# Fitting a minibinder to the strands and loops of a 2'-5' RNA ligase

The surface this binder covers is a broad stretch of β-strands, bordered by helices and loops, with hydrophobic patches set among histidines and charged side chains. It belongs to a 2'-5' RNA ligase from Hyphomicrobiales, and the sequence may be just one domain of that protein.

Target sequence: MKGYLLQPNRLHMTLHHLGDFTRLREKFIYAAGLAAKAVSMSPFEITCRRIMSFEGAPPAAGRQRRHPLVLVGESDPLLELHRILGAAMRKNGLRAAENFVPHVTLFYGSKPVPLQPTEPIRFAVNEFALVHSKLWLTEYHVIKRWPLQG

Starting minibinder, 91 residues: QPRRVPKPLPPRPENADNLLFFTFNLPLFSSSSLSRLEREEEEKLYQRIERLVKRVMGIPEDEELDEYYSSEEEYYDSYAGEYYYFYYYDQ

Predicted starting complex, target first:
Amino acid sequence: MKGYLLQPNRLHMTLHHLGDFTRLREKFIYAAGLAAKAVSMSPFEITCRRIMSFEGAPPAAGRQRRHPLVLVGESDPLLELHRILGAAMRKNGLRAAENFVPHVTLFYGSKPVPLQPTEPIRFAVNEFALVHSKLWLTEYHVIKRWPLQG
Amino acid sequence: QPRRVPKPLPPRPENADNLLFFTFNLPLFSSSSLSRLEREEEEKLYQRIERLVKRVMGIPEDEELDEYYSSEEEYYDSYAGEYYYFYYYDQ
Repeated sequence: MKGYLLQPNRLHMTLHHLGDFTRLREKFIYAAGLAAKAVSMSPFEITCRRIMSFEGAPPAAGRQRRHPLVLVGESDPLLELHRILGAAMRKNGLRAAENFVPHVTLFYGSKPVPLQPTEPIRFAVNEFALVHSKLWLTEYHVIKRWPLQG
Repeated sequence: QPRRVPKPLPPRPENADNLLFFTFNLPLFSSSSLSRLEREEEEKLYQRIERLVKRVMGIPEDEELDEYYSSEEEYYDSYAGEYYYFYYYDQ
């Protein structure tokens, strides 16, 4: 088994994780909306120039560990967006991590690879979204989007 | 470079199957709102990504890859940027 390539509609960069829940509560969605509205930034670009494997999830018994193969990249506007949104989330009573390793997961493989350069892959960031994902399902559900306008 | 031990991800709570997160999709694949030219550009980018994966993993270009993964990977992947600071030092 070589691995699993993510489908196009699963390719994303997580900005902030609000948590995992037994059910979605409207209070968390409302608070997330207040935090998102506080962000005032212009659109920007991310360039990913390196690729590596993360350690990955502990495997089920008798199964081989799968290692996420990820593009890594950062830009000062991306780090600023993370900082601003995180502060707004905490102001509205939401959790927000301080640590941020920007990445896009491409593939879950049976062998890890070390951090290495790759040809640049550029992504325009014109908006961000609040997304709900139900585990064991293959689709993301976009709850709301916010454009970056400056 | 300073080495940091990754924080262990806490065990997933039972029945906490609903992940909520801020993100942006790269590329943004939306079949209903994209022009033909935009769809063509996104398809080219995805083909680049597939070729890159195969090259880095040493997989022959003509070999098909499976397209699905388990939900356990999704759980850990959704938090990975918060917990995996120095993965490459642990290889």

Every structure and binding verdict here is computed, and none has been measured. The binder lays its strand 1 alongside the target's strands, while its helices and loops cover the surroundings. Each step mutates the binder and is compared with the current lead, initially the starting design. Mutations carry forward only when their step improves on that lead.

## Strand 1 and the outlying contacts

Step 1. What does Thr23Val + Leu52Ala + Tyr76Phe do across strand 1 and helices 1 and 2?

Result: Predicted affinity holds steady. Val23 loses threonine's hydrogen bond to target Met13, but keeps its backbone pairing with Ala129 and adds packing on His12 and Thr14. Ala52 no longer reaches target Ile51, while Phe76 rests on the target's Ala57 and Pro58 just as tyrosine does.

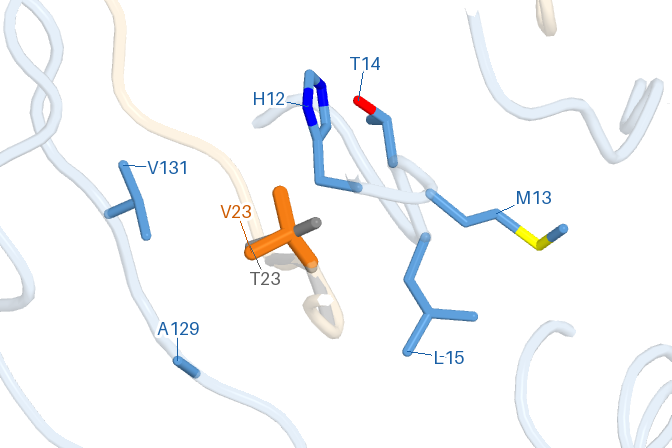
Thr23Val near target Met13, Ala129 and Val131, with the old side chain gray, the new one orange and target residues blue. Dashes in these pictures mark polar contacts in a single prediction; the text goes by what most predictions agree on, which may be fewer bonds.

Step 2. How does Glu14His + Phe24Tyr + Tyr88Met fare?

Result: Computed binding is about the same. On strand 1, Tyr24 gives up phenylalanine's packing on target Ile46, Leu78 and Phe128, and hydrogen-bonds to the Ala124 backbone, perhaps an even trade. Loop residue His14 only grazes the target, and Met88 in helix 3 loses hold of target Leu115.

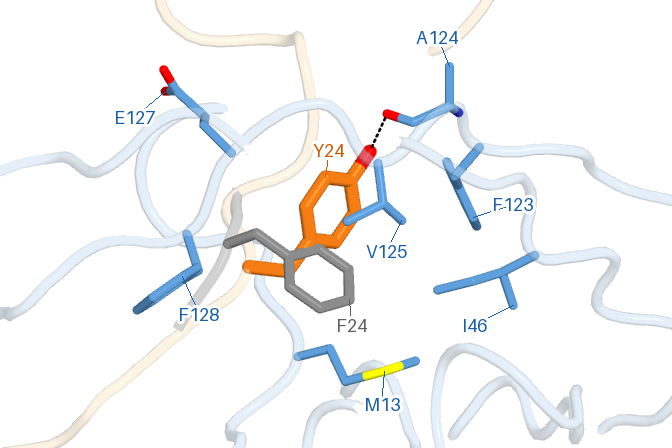
Phe24Tyr among target Met13, Ile46, Ala124 and Phe128.

Step 3. What comes of the loop mutations Glu14Gln + Glu63Phe?

Result: The modelled interaction is no stronger or weaker. Neither glutamate nor glutamine at 14 makes a lasting contact. Phe63 still lies against target Lys2 but cannot form glutamate's salt bridge, suggesting that this charge pair is dispensable.

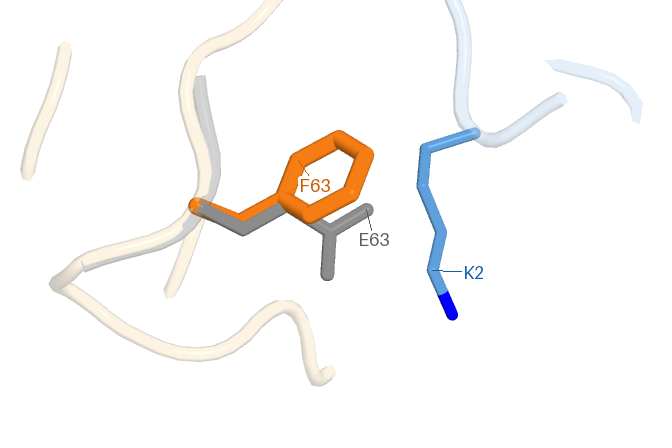
Glu63Phe beside target Lys2.

## The helices and the face of the sheet

Step 4. Does Ala16Gly + Leu52Met + Tyr69Glu alter the picture?

Result: The variant is predicted to bind about as well as the current lead. The longer Met52 reaches beyond target Ile51 to Leu71, Thr118, Glu119 and Ile121. In the loops, Glu69 loses the packing on target Leu6 and Tyr108, and Gly16 exchanges packing for a backbone hydrogen bond to target Asp20. Gains and losses may cancel.

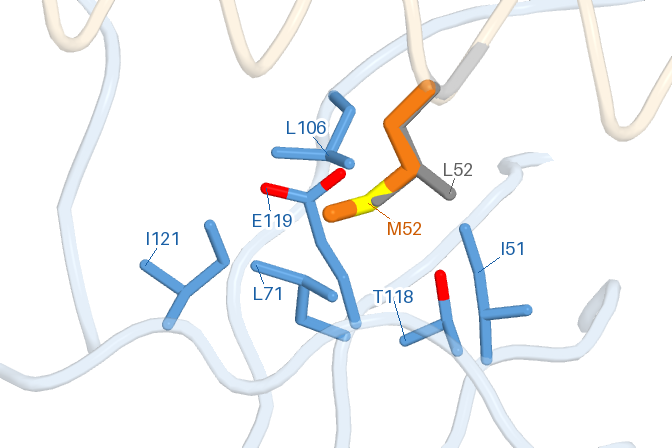
Leu52Met with target Ile51, Leu71, Thr118 and Ile121.

Step 5. What happens with Asn25Phe + Tyr69Phe + Glu72His?

Result: Predicted affinity barely moves. Asn25 on strand 1 hardly meets the target, whereas Phe25 covers its His12, Val131 and Tyr140. Phe69 moves from target Leu6 and Tyr108 to Arg10 and Thr138, and position 72 in helix 2 stays marginal. The contacts do not explain why the extra packing brings no gain.

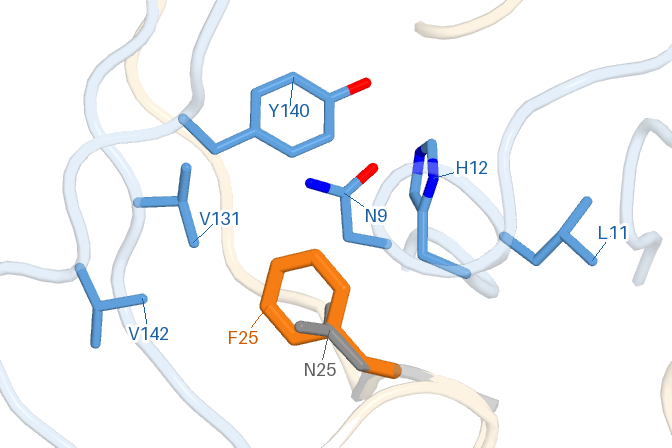
Asn25Phe facing target His12, Val131 and Tyr140.

Step 6. How about the conservative pair Ile59Leu + Tyr88Phe?

Result: There is no real change in computed binding. Loop residue 59 still touches target Lys2, and Phe88 still meets target Leu115, a nonpolar contact with no obvious use for tyrosine's hydroxyl.

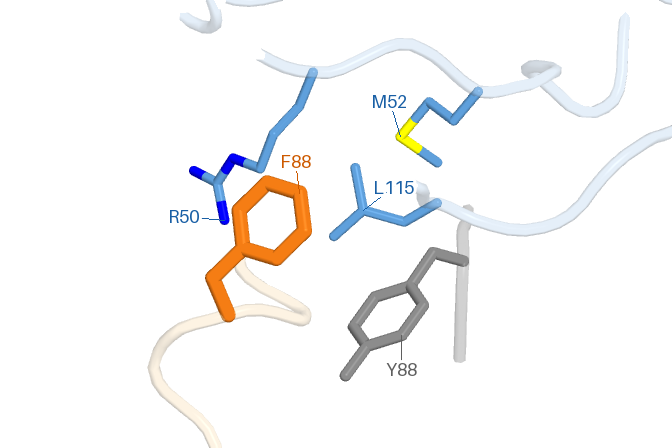
Tyr88Phe near target Met52 and Leu115, with the old binder laid onto the new pose.

Step 7. Where does Phe21Ile + Arg48Ile leave the complex?

Result: Its predicted stability is essentially unchanged. Ile21 on strand 1 loses the ring's packing on target Val131, Ser133 and Tyr140, yet keeps Thr14, His17 and the backbone bond to Val131. In helix 1, Ile48 cannot replace arginine's hydrogen bond to the backbone of target Pro120. Backbone pairing may matter more than the lost contacts.

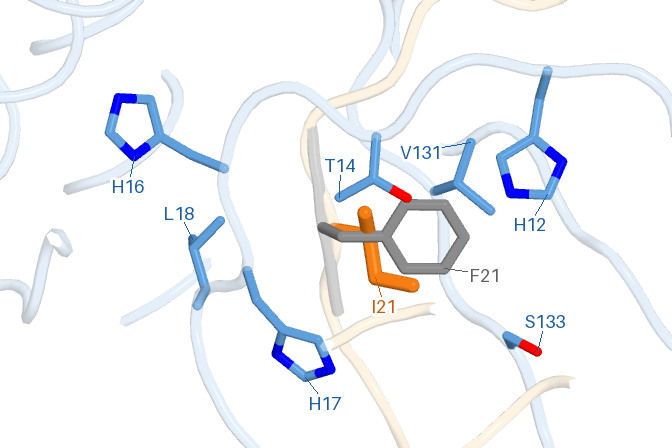
Phe21Ile near target Thr14, His17, Val131 and Ser133.

Step 8. What is the effect of Arg55Tyr + Tyr88Leu, in helices 1 and 3?

Result: Modelled binding stays level. Tyr55 forfeits arginine's hydrogen bond to target Thr118 and salt bridge to Glu119, though binder Arg48 now pairs with that glutamate and may compensate. Leu88 adds the target's Val72 and Val101 to its Leu115 contact.

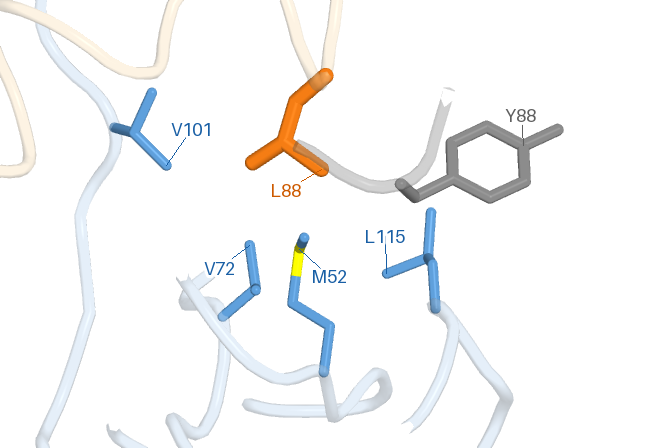
Tyr88Leu with target Val72, Val101 and Leu115, the old binder overlaid on the new pose.

## Strand 1 and the loop leading into it

Step 9. What follows from Asp17Met + Asn18Ala + Phe21Tyr?

Result: The design is predicted to bind much as before. In the loop, Met17 shifts its packing from target Lys134 and Leu135 to Thr22 and Trp136. Ala18 loses asparagine's side-chain hydrogen bonds to the target's Phe21, Thr22 and His132, while Tyr21 keeps most of phenylalanine's contacts. All three retain their backbone bonds, which may explain the tolerance.

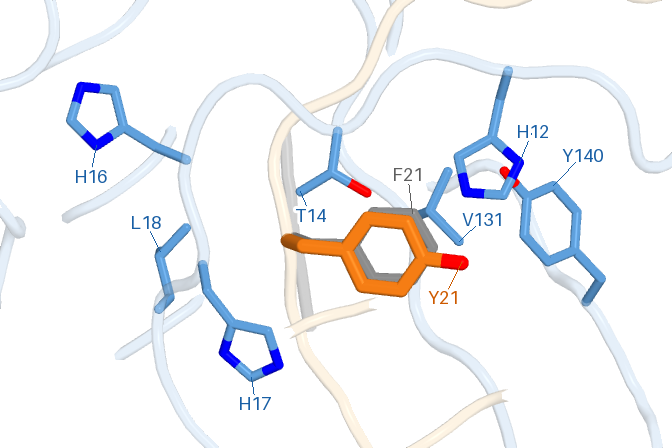
Phe21Tyr beside target Thr14, His17, Val131 and Tyr140.

Step 10. How does strand 1 take Thr23Leu + Pro27Gly?

Result: Computed affinity is comparable to the current lead's. Like valine earlier, Leu23 trades the hydrogen bond to target Met13 for packing, here adding His12 and Tyr140. Pro27 only brushes target Phe123, so glycine has little contact to lose.

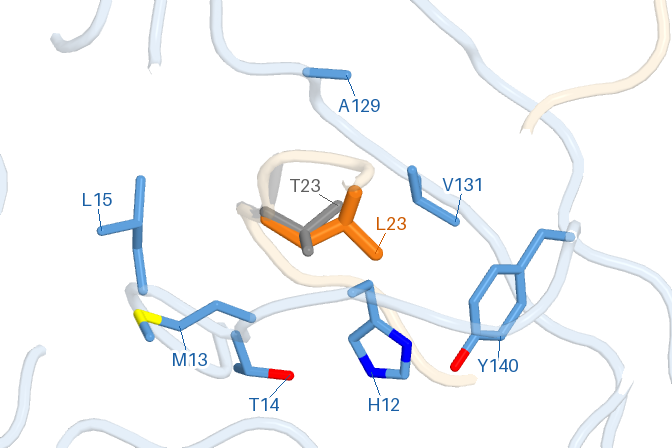
Thr23Leu among target His12, Val131 and Tyr140.

Step 11. What does Asp17Met + Tyr85Trp bring?

Result: Predicted binding neither rises nor falls appreciably. Met17 keeps its backbone bonds and exchanges packing on target Lys134 for Trp136, a reasonable partner for a nonpolar chain. In helix 3, residue 85 goes from skimming target Asn99 to skimming Phe54 and Glu55.

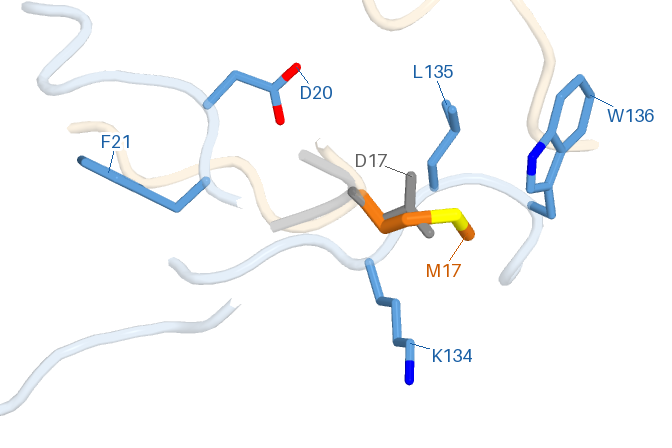
Asp17Met near target Lys134, Leu135 and Trp136.

Step 12. How does the complex respond to Ala16Asp + Tyr87Ser?

Result: The modelled interaction keeps about the same strength. Asp16 retains alanine's packing and gains a hydrogen bond to the backbone of target Thr22, but repulsion from nearby target Asp20 may offset it. Position 87 in helix 3 has little contact with either side chain.

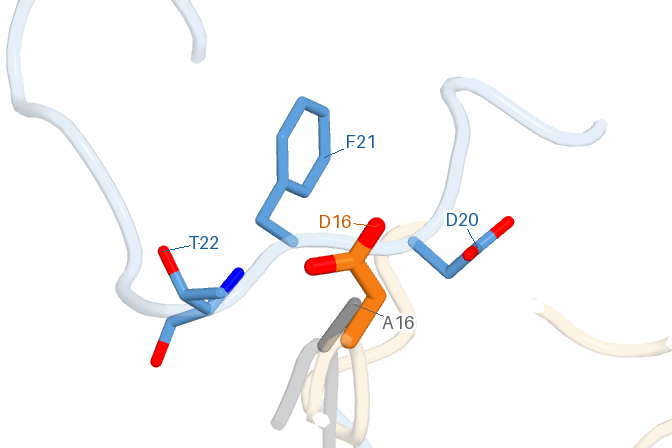
Ala16Asp next to target Asp20, Phe21 and Thr22.

Step 13. What about Asn18Ser + Pro27Phe, in the loop and on strand 1?

Result: The pair is predicted to stabilize the complex, and it becomes the current lead. Ser18 loses asparagine's hydrogen bonds and only grazes the target. Phe27, replacing a proline with little contact, spreads over target His12, Ala129, Val131, Tyr140 and Val142.

The pose also shifts, with strand 1 sliding by two residues. Binder Leu20 takes over the backbone bond to target Phe21, and binder Phe24 enters the hydrophobic pocket previously filled by Phe22. A two-residue slide keeps a strand's alternating side chains facing the same way.

Removing proline frees a backbone NH, and a ring supplies packing, so Phe27 plausibly favors this register. Glycine at 27 and alanine at 18 came with no gain in earlier steps, but neither new mutation is tested alone.

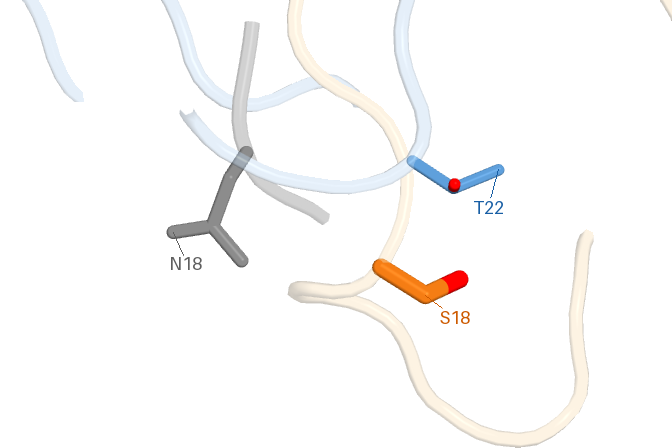
Asn18Ser near target Thr22, with the old binder laid onto the new pose.

Step 14. What do the loop mutations Ser18Asn + Leu65Gln do?

Result: Computed binding stays where it is. Asn18 recovers none of its former hydrogen bonds, which hints that Phe27 matters more than Ser18 to the preceding gain. Gln65 gives up leucine's packing on target Phe107, while touching Tyr4 and hydrogen-bonding to the Leu5 backbone.

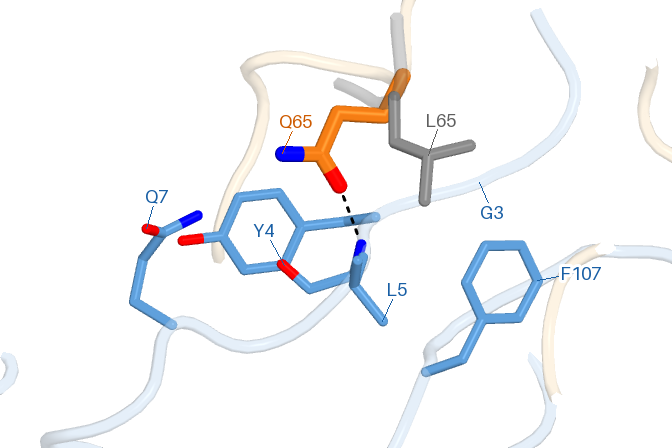
Leu65Gln with target Tyr4, Leu5 and Phe107.

## The pocket and its neighbors

Step 15. How does Phe24Trp + Tyr79Gln compare?

Result: Predicted affinity is little changed. Trp24 keeps phenylalanine's pocket contacts, including target Leu18, Ala32, Met89 and Trp146, and adds packing on Leu15 and Ala129, so there seems to be room for a larger ring. Gln79 in helix 2 stays on target His17 but loses tyrosine's hydrogen bond to Asp20.

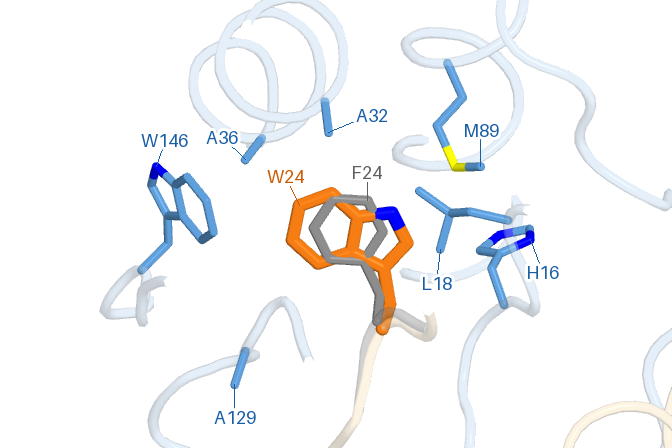
Phe24Trp among target Leu18, Ala32, Met89 and Trp146.

Step 16. What is the outcome of Phe21Tyr + Phe27Met + Arg48Lys?

Result: The variant and the current lead are predicted to bind similarly. Tyr21 preserves the contacts with target His17 and Ser133, and Lys48 donates to the backbone of target Pro120 as arginine does. Met27 keeps only His12 and Tyr140 from the ring's target partners, so aromaticity seems optional here.

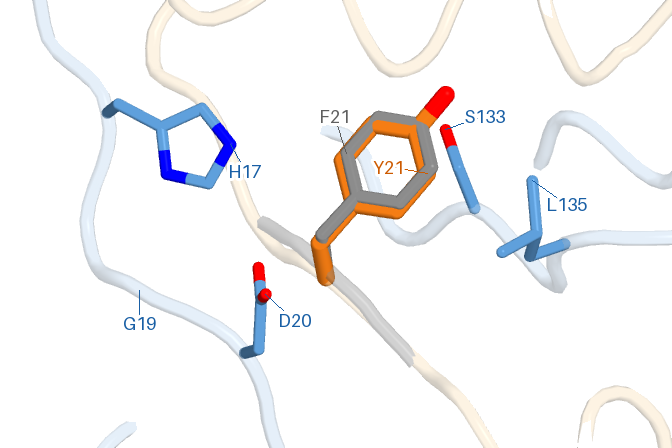
Phe21Tyr beside target His17 and Ser133.

Step 17. What happens with Phe21Leu + Glu67Tyr + Tyr69Arg?

Result: Computed binding goes up, and these mutations are kept. Leu21 loses the ring's packing on target His17 and Ser133 but retains the backbone bond to Ser133. In the loop between helices 1 and 2, Tyr67 settles on target Leu5 and Gln7, where glutamate only brushed Tyr4. Arg69 gives up tyrosine's packing on the target's Tyr4 and Thr138 and its hydrogen bond to Arg10.

Binder Leu9 and Ser18 also gain contacts with the target loop from Lys134 to Trp136. That and Tyr67's packing could explain the improvement, but the mutations' separate shares are unknown.

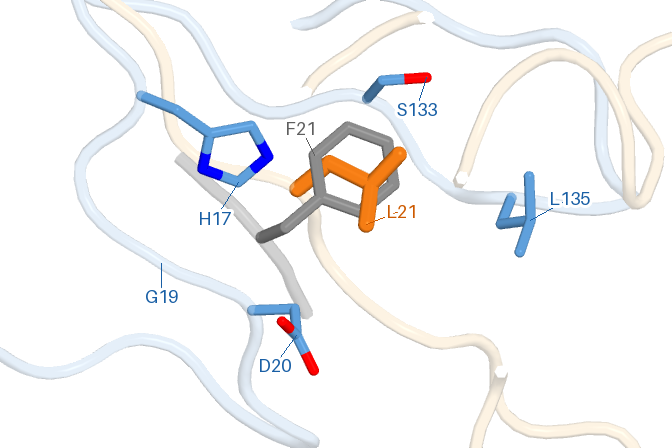
Phe21Leu near target His17, Ser133 and Leu135.

## What this target wants from a binder

The best design overall carries Asn18Ser + Phe21Leu + Pro27Phe + Glu67Tyr + Tyr69Arg. It is predicted to bind better than the start, and its interface is modelled with confidence.

Final sequence: QPRRVPKPLPPRPENADSLLLFTFNLFLFSSSSLSRLEREEEEKLYQRIERLVKRVMGIPEDEELDYYRSSEEEYYDSYAGEYYYFYYYDQ

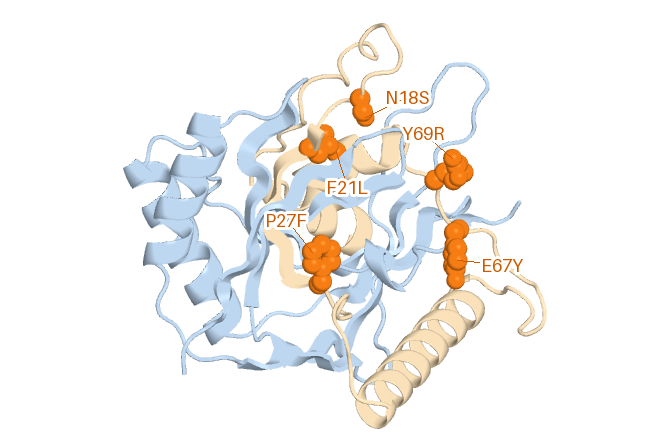
The whole final complex, with the target pale blue, the binder pale orange and side chains that differ from the start as orange spheres.

The predictions favor a strand whose backbone, at binder positions 20 to 28, pairs with target Leu11 to Phe21 on one side and Ala129 to Ser133 on the other. They favor a large aromatic at 24 for the pocket lined by target Leu18, Leu85, Met89 and Trp146, flanked by hydrophobic Phe22 and Leu26. At 27, phenylalanine or methionine suits the target's His12 and Tyr140. Position 21 need not be aromatic.

Around the strand, the favored model places binder Ile49, Val53, Val56 and Met57 on the hydrophobic patch of target Ile51, Leu69, Leu106 and Phe107, with binder Tyr46 and Tyr67 against target Leu5. Helix 2 offers glutamates at 72, 73, 74 and 82 to target arginines. Most of these positions are never varied, so their value is inferred from contacts.

No step is predicted to bind worse, which makes the cautions tentative. Avoid proline at 27, which may hinder the favored register, and polar or small residues in the pocket. Above all, avoid treating an extra contact as a sure gain: many appear here while predicted affinity stays put.